# Designing a helical minibinder for a bean DUF632 protein

The starting design is an 82-residue minibinder of three helices, laid against a largely helical DUF632 domain-containing protein from Phaseolus angularis. The target sequence may represent just one domain.

Target: MEEYIEEQEERWRSLEFGERHHALIKQMKDHIAMQEEAVKHWKGSFSQLAMLANRAIEDIPKMVLDAEATTHFCNPPPEIMLFINHCKWLVGEMKAFIARVRK

Starting design: MEKDVEKFFEEVMEKAEKSDKDEAILILFAGNYILLYELSKALIEYYSSTDPEEREKKKKRIKMIYEFLREIAKEIKEKKKQ

Structure prediction before any mutation:
């Protein structure tokens, strides 16, 4: 965790202010591309919904880590902060739910 | 385009209403995750555009998606209490 943050801090120090905002958007875009296939196929079966939730538990934290490292060096717009906070909340809820149903 | 996320939100809420507690919560999780995907796209488009008309349209879409996310989060919290 801290080693990753230190690497991102070093990368961001080498960027100009405008490029830092574009880098954050690019990181979000890369994560969206990773999620696209799972999103296309949500259907009503419980097993498919559980698979989607497990995939989100794996993918969303990676996006949040990248976004959080970026916020050390740029002042992100409020909409981006809301997005990050909602993602953290959702992952926590999904993990708690899966832990309860798996016993 | 705003109708697409509104129709999807309504479908998620209807399907969750017809389901048992645990299935309803999982449906609400899926709906929330898919709307986060749509929000991410709208945010990227908003910050990538310099056209005032396009930015205003994306801003409205972003606000609407946040409203739906908030409603789904409330429903998850309510289902957990049952």
């Amino acid at each position: 965790m801290e080693e990753y943050i230190e690497e991102q801090e070093e990368r961001w120090r080498s960027l100009e202010f405008g490029e830092r905002h574009h880098a954050l958007i690019k990181q979000m875009k890369d994560h969206i591309a990773m999620q696209e296939e799972a999103v296309k196929h949500w259907k009503g079966s419980f097993s498919q919904l559980a698979m989607l939730a497990n995939r989100a538990i794996e993918d969303i934290p990676k996006m949040v880590l990248d976004a959080e490292a970026t916020t050390h060096f740029c002042n992100p717009p409020p909409e981006i902060m809301l997005f990050i906070n909602h993602c953290k909340w959702l992952v926590g809820e999904m993990k708690a739910f899966i832990a309860r149903v798996r016993k | 385009m705003e109708k697409d996320v509104e129709k999807f939100f309504e479908e998620v809420m209807e399907k969750a209403e017809k389901s048992d507690k645990d299935e309803a919560i999982l449906i609400l999780f899926a709906g929330n995750y898919i709307l986060l995907y749509e929000l991410s796209k709208a945010l990227i488009e908003y910050y990538s555009s310099t056209d005032p008309e396009e930015r205003e349209k994306k801003k409205k879409r972003i606000k609407m998606i946040y409203e739906f996310l908030r409603e789904i989060a409330k429903e998850i919290k309510e289902k957990k209490k049952q």

The binder's second helix makes most of the contacts. Its early turns meet target Phe46 and Phe97, its middle meets Ile60 and His86, and its far end reaches Ile25 and Pro77. The first helix touches target Trp42, while the third runs along the target from Glu79 to Glu93.

All structures and outcomes here are model predictions, and none has been checked by experiment. Each mutant is compared with its parent, the best design up to that point. Mutation names always refer to the binder.

## 1. Y37V

What happens when Tyr37, on the binder's second helix, shrinks to valine?

Result: Y37V is predicted to improve binding greatly, and the mutant becomes the parent. The tyrosine packs against target Ile32 and Val39, whereas valine retains only Ile32. Lost contact does not explain a gain, but the ring may be too bulky here, and a compact side chain could let the helices settle together.

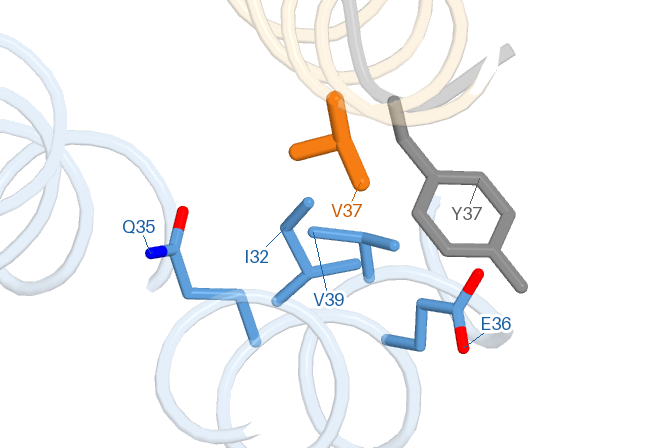
Y37V beside target Ile32, Gln35, Glu36 and Val39, with the old side chain in gray, the new one in orange and target residues in blue. Here and below, any dashes link polar atoms that lie close in one sampled model; a bond that most other predictions lack is treated as absent in the text.

## 2. Y47D

How does aspartate fare in place of Tyr47, near the end of the second helix?

Result: The mutant is a far poorer predicted binder, so the parent stays. Tyrosine rests on target Pro77 and Ile80. With aspartate the binder shifts, and position 47 lies against target Phe17 and Ile25 instead. Binder Leu43 and Tyr66 also lose their contacts with target Phe83. A short, charged side chain probably cannot replace the broad ring on this nonpolar surface.

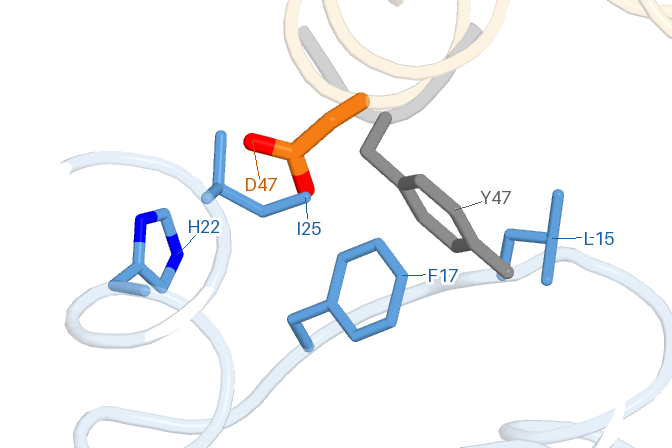
Y47D with target Leu15, Phe17, His22 and Ile25, the old binder laid onto the new pose.

## 3. L26F+Y66Q

What follows from phenylalanine at position 26 in the second helix, together with glutamine at 66 in the third?

Result: The pair is predicted to impair binding severely and is dropped. In the parent, Leu26 sits among target Phe46, Leu49, Ala50 and Phe97. Binder Tyr66 packs on target Glu79 and Leu82 and hydrogen-bonds to the backbone of Glu79 and Phe83. The mutant has no reliable placement on the target. Crowding at 26 or loss of the ring at 66 could each be responsible.

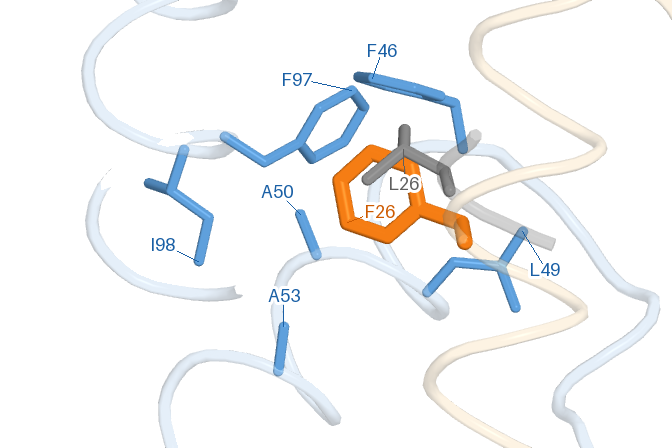
L26F with target Phe46, Leu49, Ala50, Ala53, Phe97 and Ile98.

## 4. L26A+A30G

What if binder Leu26 and Ala30, one helical turn apart, both become smaller?

Result: This combination is predicted to be very harmful, and the parent is kept. Alanine at 26 still reaches target Phe46, Leu49 and Phe97 but loses Ala50. Position 30 only grazes the target with either residue. Elsewhere, binder Tyr33 gains target Leu90, while binder Val12 leaves target Trp42. Thinner packing and glycine's tendency to loosen helices are both plausible causes, and this mutant cannot separate them.

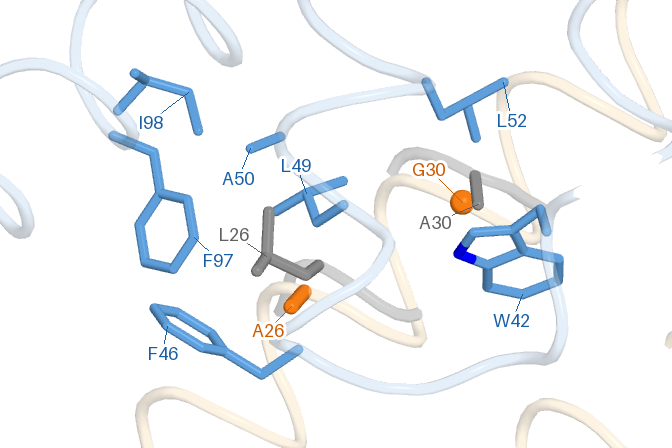
L26A+A30G with target Trp42, Phe46, Leu49, Ala50, Leu52, Phe97 and Ile98.

## 5. L36H

What does histidine do in place of Leu36, midway along the second helix?

Result: L36H gives a much poorer predicted binder and is not retained. Leucine nestles against target Phe83, His86 and Cys87, but with histidine the model finds no convincing bound arrangement. The site probably needs a nonpolar side chain, since burying histidine's nitrogens is costly without hydrogen-bond partners.

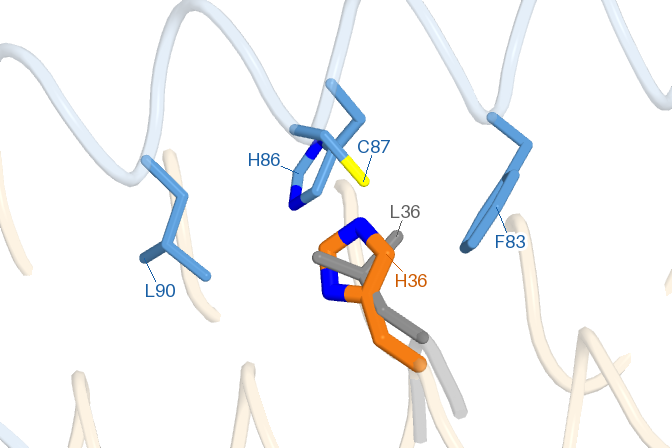
L36H with target Phe83, His86, Cys87 and Leu90.

## 6. S48T+E54V

How does the binder respond to threonine at the end of its second helix and valine early in its third?

Result: Together they are predicted to improve binding, and both pass into the new parent. Ser48 has no lasting target contact, whereas Thr48, with its extra methyl group, packs on target Ile25 as binder Ile44 gives up that contact. Position 54 stays clear of the target before and after. The threonine offers a tempting explanation, but neither mutation is tested alone.

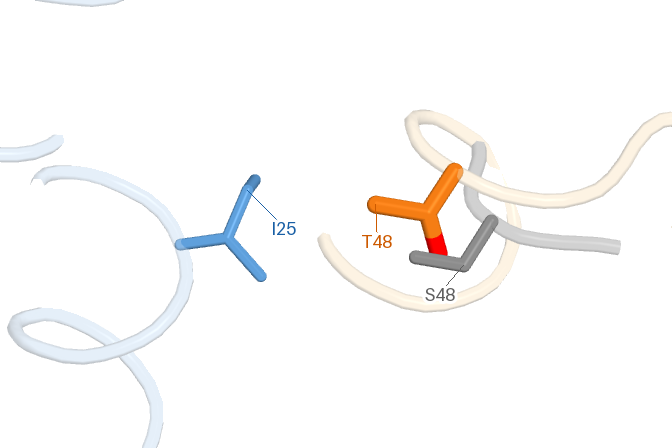
S48T beside target Ile25.

## 7. T50D

What is the effect of aspartate at Thr50, in the loop between the binder's second and third helices?

Result: Binding is predicted to be strongly impaired, so Thr50 remains. Neither side chain touches the target consistently, and the contacts leave this outcome unexplained. An effect on the loop's shape is possible.

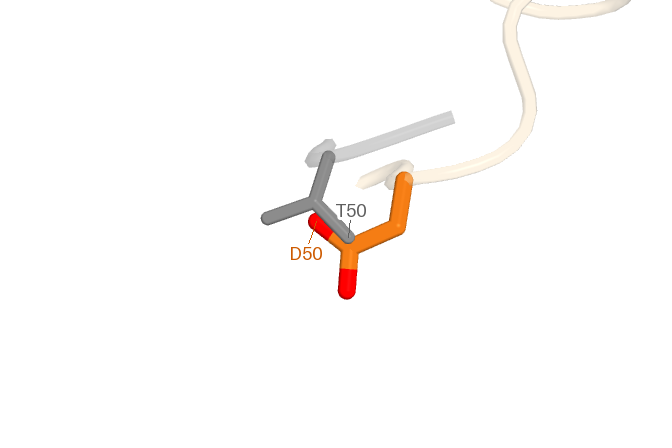
T50D, with no target residue near enough to be drawn.

## 8. F8N

What happens when Phe8, on the binder's first helix, becomes asparagine?

Result: The mutant is a better predicted binder and takes over as parent. Phenylalanine packs on target Trp42, which asparagine only brushes. Binder Glu11 also leaves that tryptophan, but binder Ala30 now packs against it, and binder Val37 gains target Glu36. Removing the ring may let the second helix sit closer to the target.

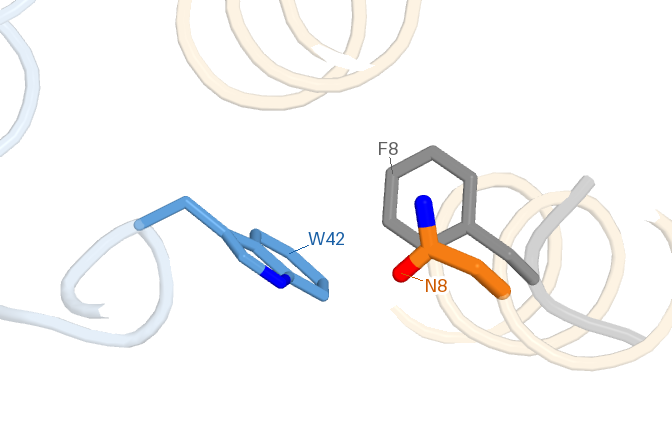
F8N beside target Trp42.

## 9. Y33R

How does arginine compare with Tyr33, in the middle of the second helix?

Result: Y33R is predicted to be harmful and is set aside. Tyrosine hydrogen-bonds to target Gln35 and packs on Gln35, Val39, Leu52, Ala56 and Ile60. Arginine keeps that hydrogen bond and the contacts with Val39 and Ala56, adding a salt bridge to target Asp59 and a hydrogen bond to the Leu52 backbone. However, packing on Gln35, Leu52 and Ile60 disappears. The new polar interactions apparently do not repay the loss of the ring in this largely hydrophobic pocket.

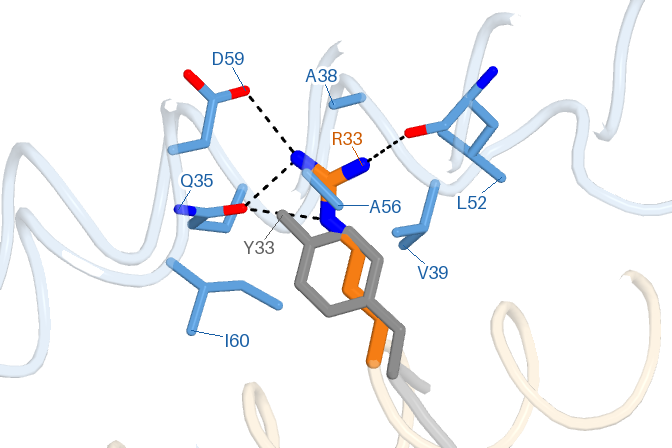
Y33R with target Gln35, Ala38, Val39, Leu52, Ala56, Asp59 and Ile60.

## 10. E11D+L36K

What comes of shortening Glu11 in the first helix while placing lysine at 36 in the second?

Result: The double mutant is a far poorer predicted binder, and the parent stands. Glu11 forms a salt bridge with target Lys43, and Leu36 packs on target Phe83, His86 and Cys87. The mutant cannot be placed with confidence. Burying a lysine is the likelier problem, given the outcome of L36H, although the shorter acid at 11 may contribute.

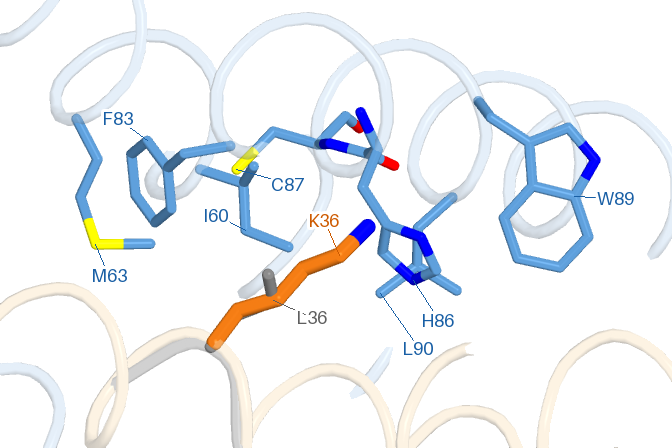
L36K with target Ile60, Met63, Phe83, His86, Cys87, Trp89 and Leu90, the mutant laid onto the earlier design's pose.

## 11. A30I

What if Ala30, on the second helix, grows into isoleucine?

Result: A30I is predicted to impair binding, so alanine stays. Alanine touches target Trp42, and isoleucine extends to Leu52 and Ala53 as well. Some contacts form elsewhere, but binder Asp22, Val37 and Ile44 lose target Phe46, Gln35 and Ile32, respectively. The branched side chain may act as a wedge, gaining local contact while disturbing the fit along the helix.

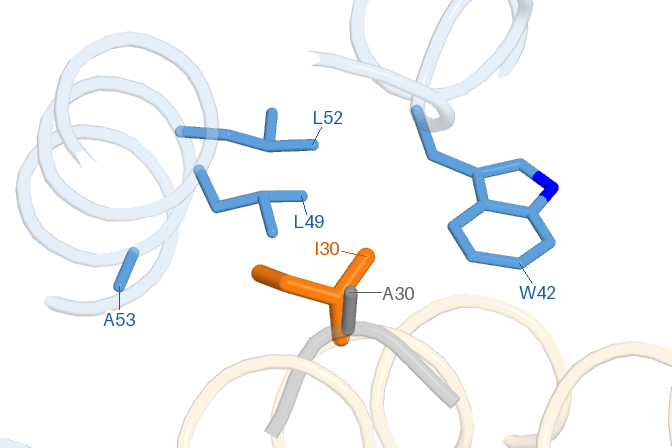
A30I with target Trp42, Leu49, Leu52 and Ala53.

## 12. L26I+E38N

How do isoleucine at 26 and asparagine at 38, both on the second helix, affect the design?

Result: The pair is predicted to be very harmful and is discarded. Isoleucine loses leucine's packing on target Phe46 and Phe97 and only skims Leu49, Ala50 and Ala53. Asparagine removes the negative charge of binder Glu38 from beside target Glu36 but makes no stable contact. Relieving that repulsion would ordinarily help, so suspicion falls on isoleucine's different branching, though its effect is not isolated.

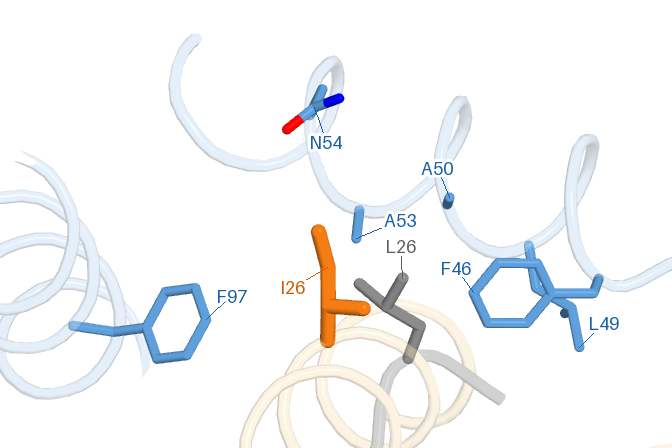
L26I with target Phe46, Leu49, Ala50, Ala53, Asn54 and Phe97.

## 13. L43F

What does phenylalanine do in place of Leu43, late in the second helix?

Result: L43F is predicted to be harmless, but without a clear gain the parent is kept. Leucine packs on target Phe83, and the ring additionally reaches Glu79 and Ile80. Meanwhile, binder Ser40 loses Phe83, and binder Tyr47 loses its hydrogen bond to target His21. These changes may roughly cancel.

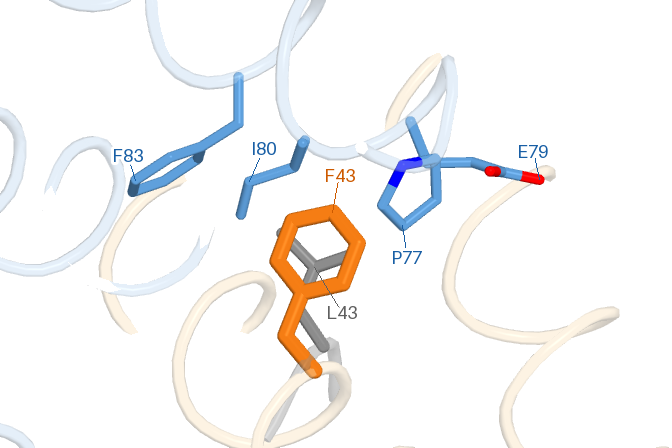
L43F with target Pro77, Glu79, Ile80 and Phe83.

## 14. I62E

How does glutamate fare at Ile62, on the third helix?

Result: A large loss of binding is predicted, and Ile62 is retained. Isoleucine packs against target Glu79, whereas glutamate makes no persistent target contact. The binder shifts, and its Ala30, Asn32 and Ile44 lose packing on target Trp42, His86 and Ile32, respectively. Repulsion between the two glutamates is a reasonable explanation, perhaps compounded by poorer packing within the binder.

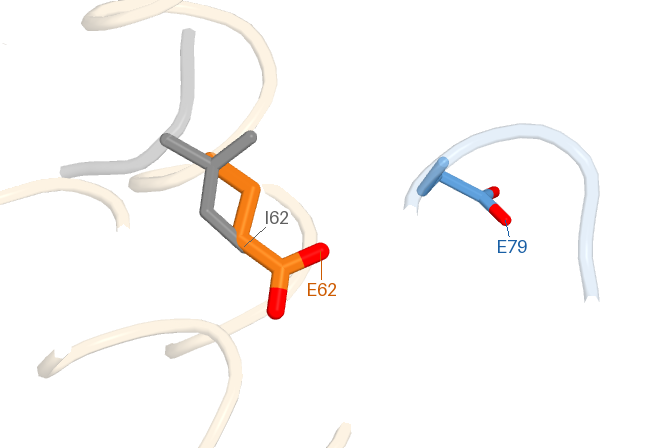
I62E beside target Glu79, the old binder laid onto the new pose.

## 15. N32S

What happens when Asn32, on the second helix, becomes serine?

Result: Predicted binding is essentially unchanged, and the parent stays. Asparagine hydrogen-bonds to target His86 and packs on His86 and Leu90, while serine keeps only Leu90. Among other rearrangements, binder Tyr47 trades its hydrogen bond with target His21 for one with Glu79. The bond to His86 seems dispensable, perhaps because water is a comparable partner.

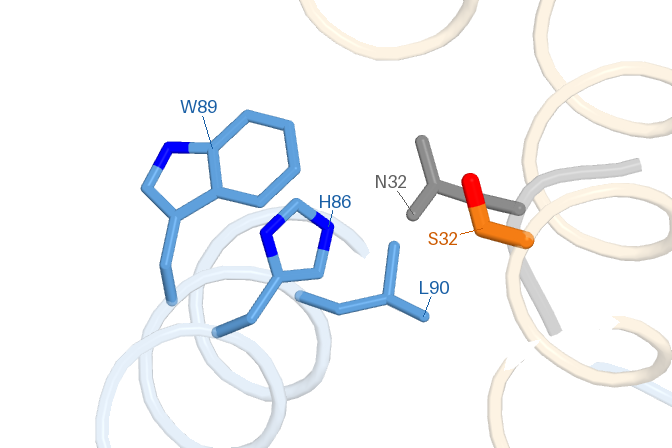
N32S with target His86, Trp89 and Leu90.

## 16. Y46F

What is the effect of removing the hydroxyl from Tyr46, near the end of the second helix?

Result: The mutant is a poorer predicted binder and is not carried forward. Tyrosine packs on target Pro77, but phenylalanine has no steady partner on the target. Neighboring binder Tyr47 gains target Ile80 while losing Ile25 and its hydrogen bond to His21. The hydroxyl may help position this end of the helix, although it shows no hydrogen bond to the target.

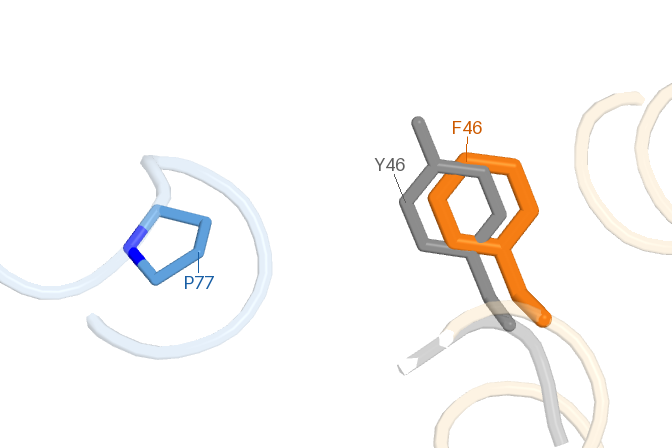
Y46F beside target Pro77.

## The final design

The best design is mutant 8, which carries F8N+Y37V+S48T+E54V. It is a far better predicted binder than the starting design, and its interface is modelled with confidence.

Final sequence: MEKDVEKNFEEVMEKAEKSDKDEAILILFAGNYILLVELSKALIEYYTSTDPEVREKKKKRIKMIYEFLREIAKEIKEKKKQ

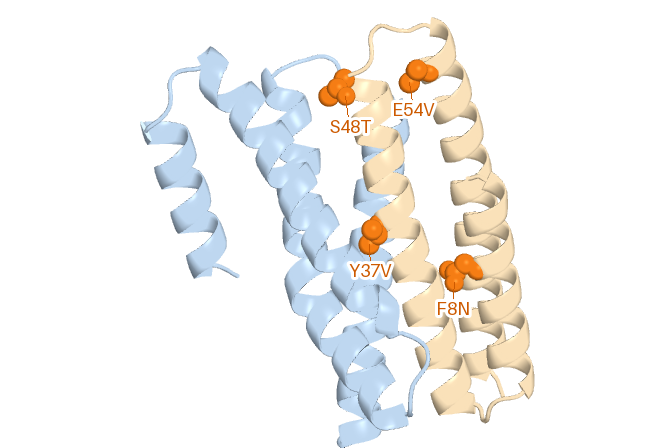
The whole final complex, with the target in pale blue, the binder in pale orange and side chains that differ from the start as orange spheres.

## What this target wants

The predictions favor a long helix presenting well-fitted hydrophobic side chains. On the binder, that means leucine at 36 against target Phe83, His86 and Cys87, tyrosine at 33 between target Gln35 and Ile60, and tyrosines at 46 and 47 by target Pro77. Leucine also looks preferable at 26, between target Phe46 and Phe97, although every replacement comes with a second mutation. Binder Phe29 and Tyr66 make broad contacts, but neither is tested alone.

Extra bulk is not reliably rewarded. The predictions prefer valine to tyrosine at binder position 37, asparagine to phenylalanine at 8, and alanine to isoleucine at 30. Thr48 and Val54 are favored as a pair, while position 43 tolerates phenylalanine and position 32 tolerates serine.

The predictions argue against polar or charged replacements for binder Leu36, arginine at 33, aspartate at 47, and glutamate in place of Ile62 beside target Glu79. Aspartate at loop position 50 is also disfavored, even though it makes no steady contact with the target.